Biochemist: The target is a regulator of ribonuclease activity B domain-containing protein from Microbulbifer hydrolyticus: MKLVEELMQAAEADTDVLRSLDSNGDRFSVPRDVDFLIRATSRENAEIIAGFVNDFSYGAANTQESDGQWSVLIIVHMPVTQPVILSVSGFMLCIARLFGAEYDGWGCIAAGKT

The starting nanobody, numbered sequentially, is: QVQLVETGGGLVQAGGSLRLSCAASGNISNKYDVGWYRQAPGKQRELVAAIFRTGRTEYADSVQGRFTISRDNAKNAVYLQMNSLTPEDTAVYFCNAVPWGLPVSPDEDNYWGQGTQVTVSS

Structural biologist: All structures and binding outcomes here are computed predictions, not measurements.

Biochemist: The first trial gives the nanobody lysine in place of Arg56 in CDR2 and serine in place of Trp100 in CDR3. What happens?

Structural biologist: Arg56 forms a salt bridge with target Asp35 and rests on Ile75, while Trp100 covers target Asp35, Leu37 and Gly105 through Gly107. Predicted binding is much weaker, with no reliable pose. Serine probably cannot replace that broad ring, though lysine may also contribute.

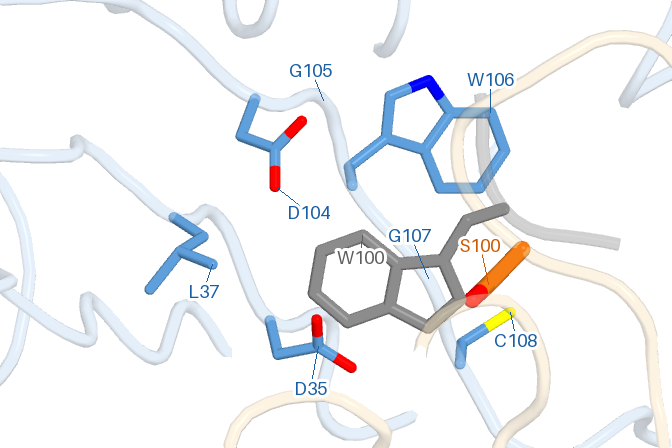
Serine (orange) in place of Trp100 (gray), with target residues in blue, including Asp35, Leu37 and Trp106. Throughout, dashed lines are the polar contacts of just the one model drawn; the text follows the consensus of the predictions, so the two can differ.

Biochemist: What about glutamate in place of Ser105 and aspartate in place of Pro106, both in CDR3?

Structural biologist: Neither original holds a lasting contact. Predicted binding is improved, making this the template. The new residues make no steady contacts either, but binder Leu102 gains target Ala13, Tyr103 and Asp104, while binder Gly101 loses a backbone hydrogen bond. The effect may be indirect, through loop shape.

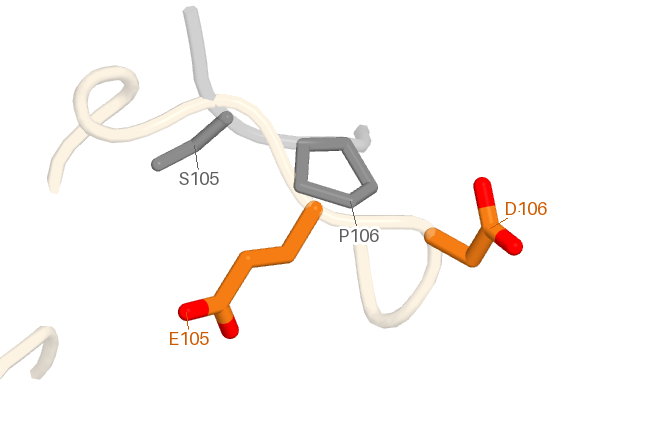
Glutamate in place of Ser105 and aspartate in place of Pro106, with no target residue close enough to draw.

Biochemist: And lysine in place of Asp33 in CDR1, serine in place of Arg56 and glycine in place of Asn110 in CDR3?

Structural biologist: Binder Asp33 hydrogen-bonds to target Cys108's backbone, Arg56 pairs with target Asp33 and Asp35, and Asn110 bonds to target Asn24. The trio is predicted to impair binding severely. No dependable pose emerges, plausibly because three polar anchors change together.

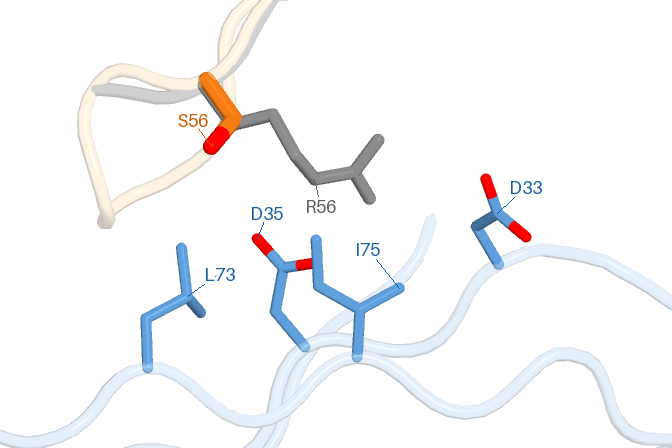
Serine in place of Arg56, overlaid on the earlier pose beside target Asp33, Asp35 and Ile75.

Biochemist: Suppose we take valine in place of Asp33, glycine in place of Leu102 and serine in place of Asp107.

Structural biologist: Binder Asp33 has that backbone bond, Leu102 lies against target Ala13 and Tyr103 through Gly105, and Asp107 has no regular partner. Predicted binding is stronger, and all three enter the template. Val33 packs against target Gly107, Cys108 and Ile109, Gly102 only grazes the surface, and Trp100 gains a hydrogen bond to target Asp104's backbone. Valine may suit this nonpolar patch, while glycine may let CDR3 settle.

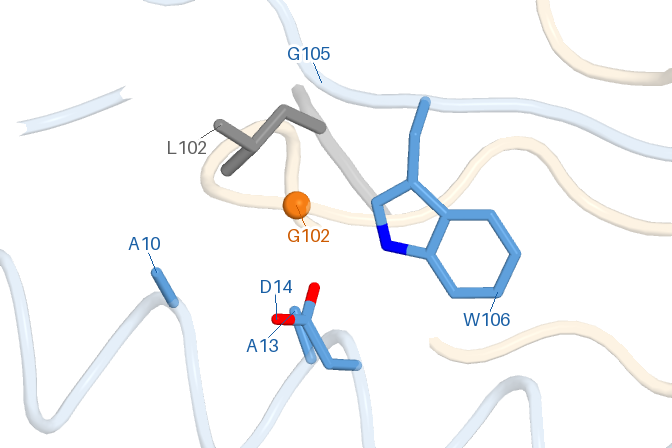
Glycine in place of Leu102, with the old binder overlaid on the new pose near target Ala13 and Gly105.

Biochemist: How about threonine in place of Phe52 in CDR2, asparagine in place of Asp109 and serine in place of Asn110?

Structural biologist: Phe52 spans target Asp35 and Gly107 through Ile109, Asp109 skims target Ser20, and Asn110 contacts Ser20 and Asn24. Predicted binding is reduced. Thr52 hydrogen-bonds to target Asp35 and Ser110 to target Ser23 and Asn24, but these bonds apparently fail to offset losses such as framework Tyr37's bond to target Ala110.

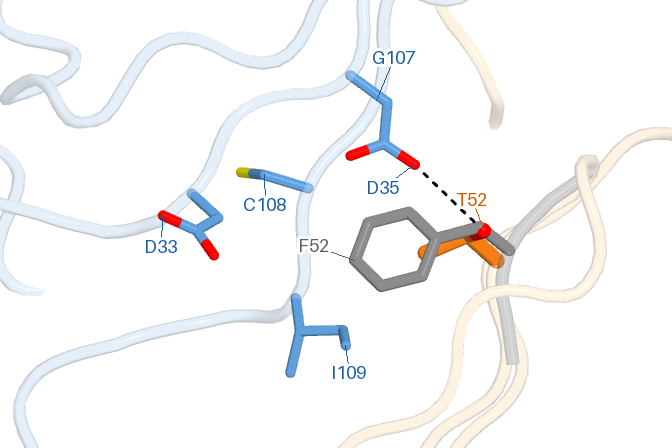
Threonine in place of Phe52, near target Asp35 and Ile109.

Biochemist: Next, leucine in place of Val33, lysine in place of Arg56 and alanine in place of Gly102?

Structural biologist: Val33 sits on target Gly107 through Ile109, Arg56 pairs with target Asp35, and Gly102 brushes target Ala13, Asp14 and Gly105. Predicted binding is far weaker, without a credible pose. Both trials containing Lys56 fare this way, suggesting that arginine's flat, multiply bonding tip matters beyond its charge, though neither isolates it.

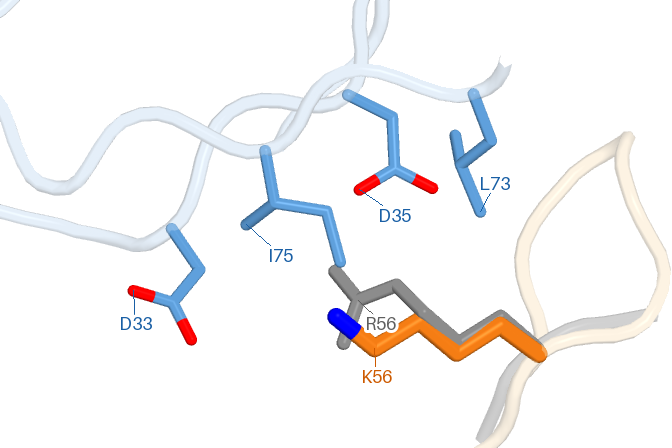
Lysine in place of Arg56, overlaid on the earlier pose near target Asp35 and Ile75.

Biochemist: What of leucine in place of Arg53 in CDR2, with asparagine in place of Asp109?

Structural biologist: Arg53 forms a salt bridge with target Asp104, despite target Arg39 nearby, and Asp109 hardly reaches target Ser20. Predicted binding is sharply reduced. Leu53 finds no steady partner and Asn109 stays peripheral, so the missing salt bridge is the likelier cause.

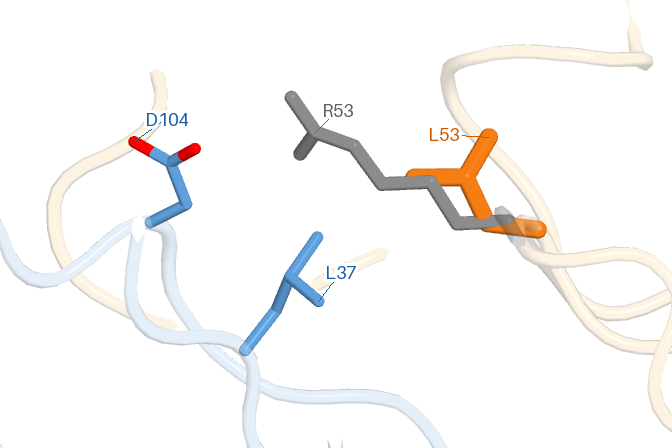
Leucine in place of Arg53, near target Leu37 and Asp104.

Biochemist: And glutamine in place of Glu58, serine in place of Pro99 and isoleucine in place of Gly102?

Structural biologist: Glu58 in CDR2 faces the like charge of target Asp33, Pro99 grazes target Val17 and Ser20, and Gly102 makes only light contact. These mutations are predicted to impair binding. All three replacements touch only faintly, and Phe52 loses target Gly107. Any relief of repulsion may be outweighed by altered CDR3 geometry.

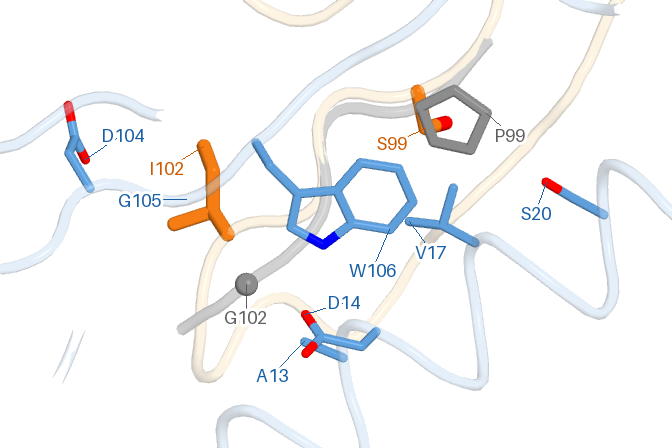
Isoleucine in place of Gly102 and serine in place of Pro99, near target Ala13, Val17 and Gly105.

Biochemist: Consider glutamate in place of Ala50, tyrosine in place of Val98 and threonine in place of Asp109.

Structural biologist: Ala50 in CDR2 just reaches target Ile109, Val98 in CDR3 nestles against target Leu21 and Ala110, and Asp109 skims target Ser20. Predicted binding is much weaker, and no pose is trustworthy. A charge beside Ile109 or a large ring in valine's space could be responsible.

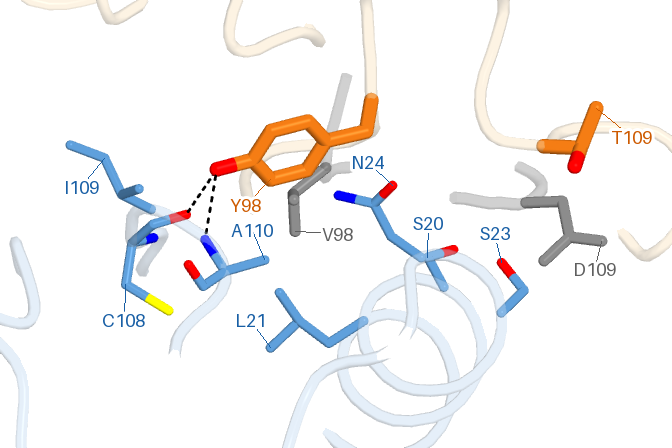
Tyrosine in place of Val98 and threonine in place of Asp109, near target Ser20, Leu21 and Ala110.

Biochemist: What about tyrosine in place of Pro99 and leucine in place of Gly101?

Structural biologist: Pro99 lightly meets target Val17 and Ser20, and Gly101 shares a backbone hydrogen bond with target Trp106. Predicted binding is greatly reduced. With no convincing pose, I can only infer that the added bulk disturbs CDR3's fit.

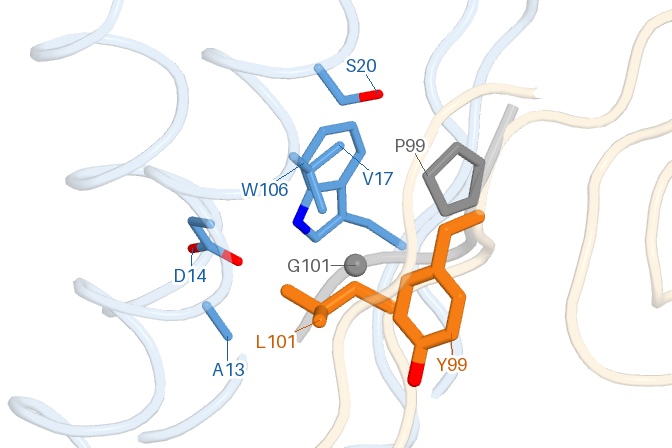
Leucine in place of Gly101 and tyrosine in place of Pro99, near target Val17, Ser20 and Trp106.

Biochemist: Then methionine in place of Val33, arginine in place of Thr54 and arginine in place of Pro99?

Structural biologist: Val33 contacts target Gly107 through Ile109, Thr54 in CDR2 rests on target Leu37 and Gln64, and Pro99 borders target Val17. The set is predicted to impair binding heavily. No reliable pose remains, perhaps because long side chains crowd sites that held compact ones.

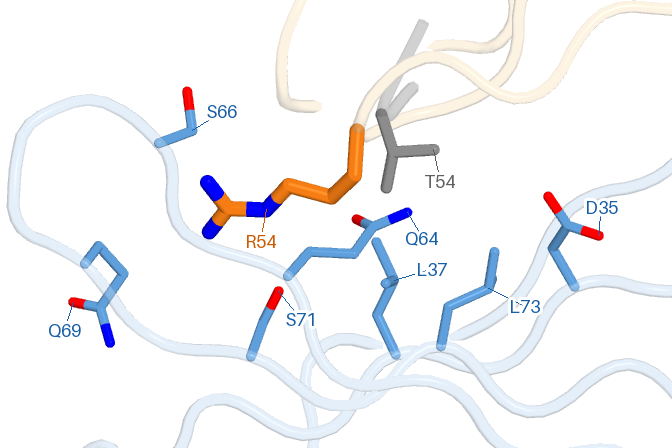
Arginine in place of Thr54, near target Asp35, Leu37 and Gln64.

Biochemist: And methionine in place of Val33, methionine in place of Phe52 and arginine in place of Gly102?

Structural biologist: Val33 and Phe52 share target Gly107 through Ile109, while Gly102 brushes target Gly105. Predicted binding is weaker. Met52 keeps phenylalanine's partners, but Met33 loses Ile109. Arg102 forms a salt bridge with target Asp104 yet approaches target Arg39, which may cancel the benefit.

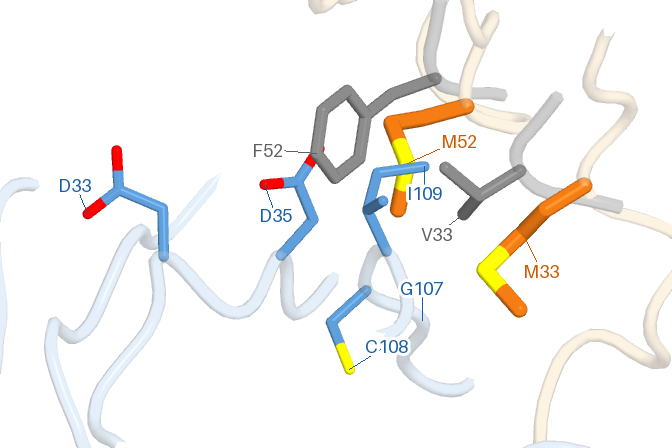
Methionine in place of both Phe52 and Val33, near target Gly107, Cys108 and Ile109.

Biochemist: How do tryptophan in place of Phe52 and phenylalanine in place of Arg53 fare?

Structural biologist: Phe52 covers target Asp35 and Gly107 through Ile109, and Arg53 pairs with target Asp104. Predicted binding is far weaker. Trp52 adds hydrogen bonds to target Asp35 and Gly107, but Phe53 merely grazes target Leu37, and Thr54 loses its packing. The lost salt bridge again looks costly.

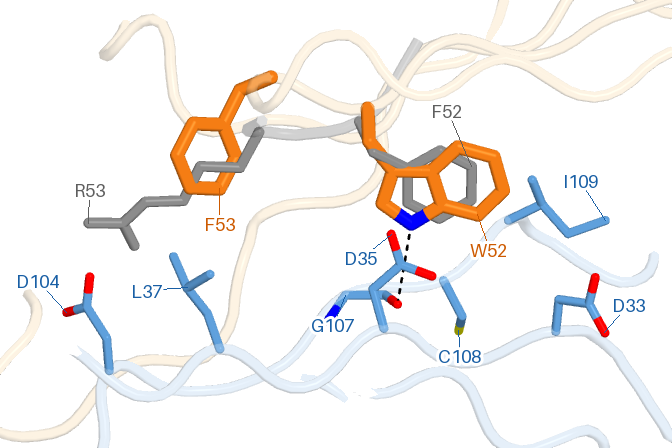
Tryptophan in place of Phe52 and phenylalanine in place of Arg53, near target Asp35, Leu37 and Asp104.

Biochemist: What about arginine in place of Lys31, leucine in place of Phe52 and proline in place of Gly101?

Structural biologist: Lys31 in CDR1 has no steady partner, Phe52 covers that same patch, and Gly101 bonds to target Trp106's backbone. Predicted binding is improved, so this becomes the template. The pose shifts: Leu52 keeps only target Ile109, Pro101 packs against target Gly105, Val33 loses its packing, and Arg31 stays unengaged. Thr54 now hydrogen-bonds to target Asp35 and Gln64, while binder Gly102 and Val104 pair with the target backbone. Proline may stabilize this arrangement, but no mutation can be credited alone.

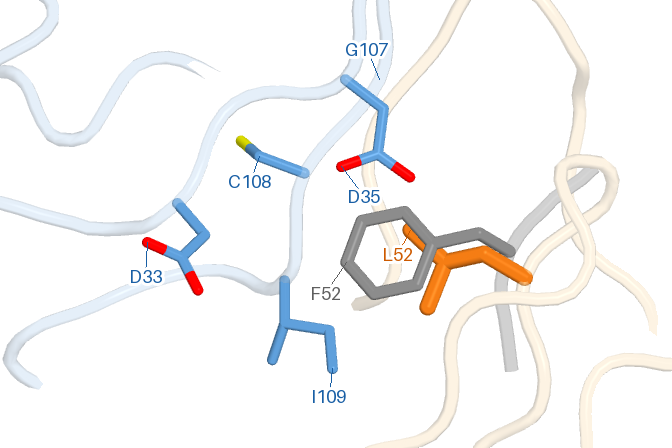
Leucine in place of Phe52, near target Asp35 and Ile109.

Biochemist: Next, lysine in place of Arg53, isoleucine in place of Thr54 and tyrosine in place of Glu105?

Structural biologist: Arg53 pairs with target Asp104, Thr54 has those new bonds, and Glu105 now hydrogen-bonds to target Ser20 and Asn24. Predicted binding is strongly reduced. Lys53 preserves the salt bridge, but Ile54 and Tyr105 offer only packing, so lost hydrogen bonds probably matter.

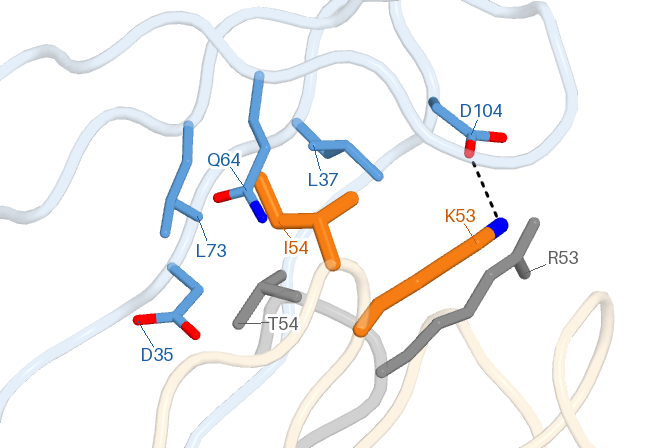
Isoleucine in place of Thr54 and lysine in place of Arg53, near target Asp35, Gln64 and Asp104.

Biochemist: And isoleucine in place of Ala50, tyrosine in place of Val104 and isoleucine in place of Asp106?

Structural biologist: Ala50 grazes target Ile109 and Asp106 grazes target Asn24. Val104 packs against Ile109 and makes backbone bonds with target Cys108 and Ala110. The combination is predicted to impair binding greatly. Neither isoleucine adds packing. Tyr104 loses the Ala110 bond and reaches target Asp35, perhaps displacing Thr54, whose bond there disappears.

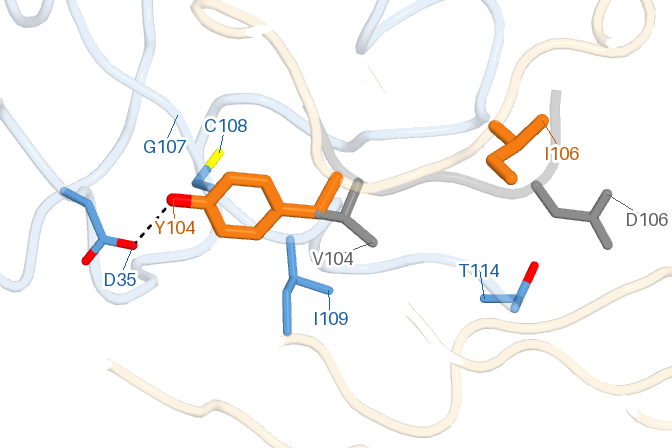
Tyrosine in place of Val104 and isoleucine in place of Asp106, near target Asp35, Cys108 and Ile109.

Biochemist: Suppose we have leucine in place of Pro101 and serine in place of Glu105.

Structural biologist: Pro101 rests on target Gly105, and Glu105 bonds to target Ser20 and Asn24. Predicted binding is much weaker. Leu101 adds target Ala13 and Val17, but Ser105 loses contact, the pose moves, and Gly102's backbone bond breaks. Extra packing apparently cannot replace the loop's hydrogen bonds.

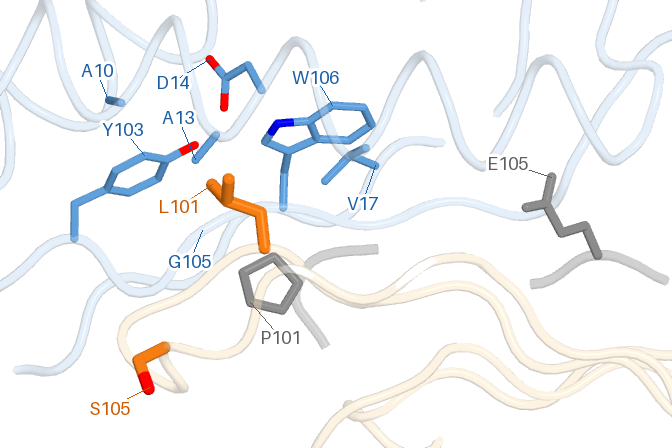
Leucine in place of Pro101 and serine in place of Glu105, near target Ala13, Val17 and Gly105.

Biochemist: What of isoleucine in place of Thr57, leucine in place of Gly102 and glycine in place of Glu105?

Structural biologist: Thr57 in CDR2 has no regular partner, Gly102 bonds to target Trp106's backbone, and Glu105 holds target Ser20 and Asn24. Predicted binding is severely reduced. The pose shifts, Ile57 and Gly105 lack steady contacts, and Leu102 loses the backbone bond. CDR3 seems to have lost two anchors.

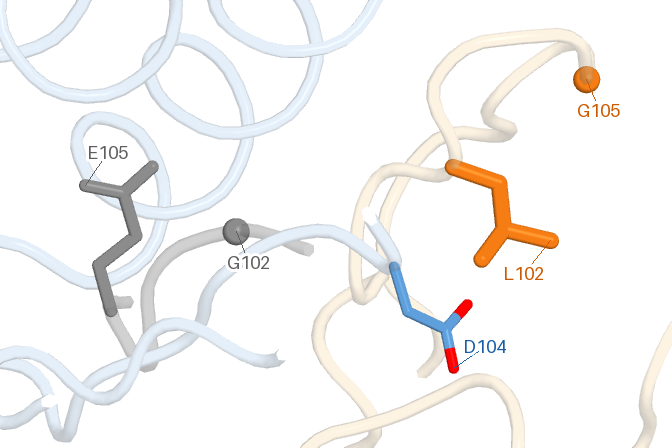
Leucine in place of Gly102 and glycine in place of Glu105, with the old binder overlaid on the new pose near target Asp104.

Biochemist: Which design is best overall?

Structural biologist: The template that introduced Arg31, Leu52 and Pro101, which also carries Val33, Gly102, Glu105, Asp106 and Ser107. Its predicted binding is far stronger than the starting nanobody's, with a confidently modelled interface. Its sequence is: QVQLVETGGGLVQAGGSLRLSCAASGNISNRYVVGWYRQAPGKQRELVAAILRTGRTEYADSVQGRFTISRDNAKNAVYLQMNSLTPEDTAVYFCNAVPWPGPVEDSEDNYWGQGTQVTVSS

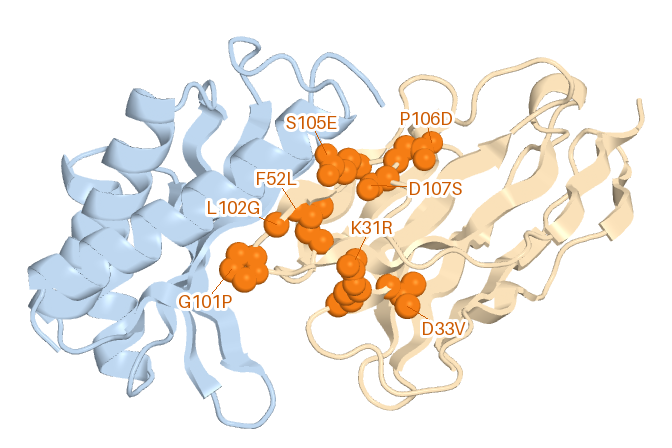
The final complex, with the target pale blue, the binder pale orange and side chains differing from the start as orange spheres.

Biochemist: What does this target want from a binder?

Structural biologist: The predictions favor Arg53 against target Asp104, Arg56 against target Asp33 and Asp35, and a small hydrogen-bonding Thr54 between them. Binder Leu47, Leu52 and Val104 supply nonpolar packing around target Ile109. In CDR3, they favor Trp100's broad ring over the target's strands, compact Pro101 and Gly102, backbone pairing through binder positions 102 and 104, Pro103 against target Val17 and Leu21, and Glu105 reaching target Ser20 and Asn24.

They disfavor replacing either interface arginine, adding bulk at binder positions 50, 54, 98, 99, 101, 102 or 104, and trading hydrogen bonds for packing. Because the mutations come in groups, each single-position preference remains an inference.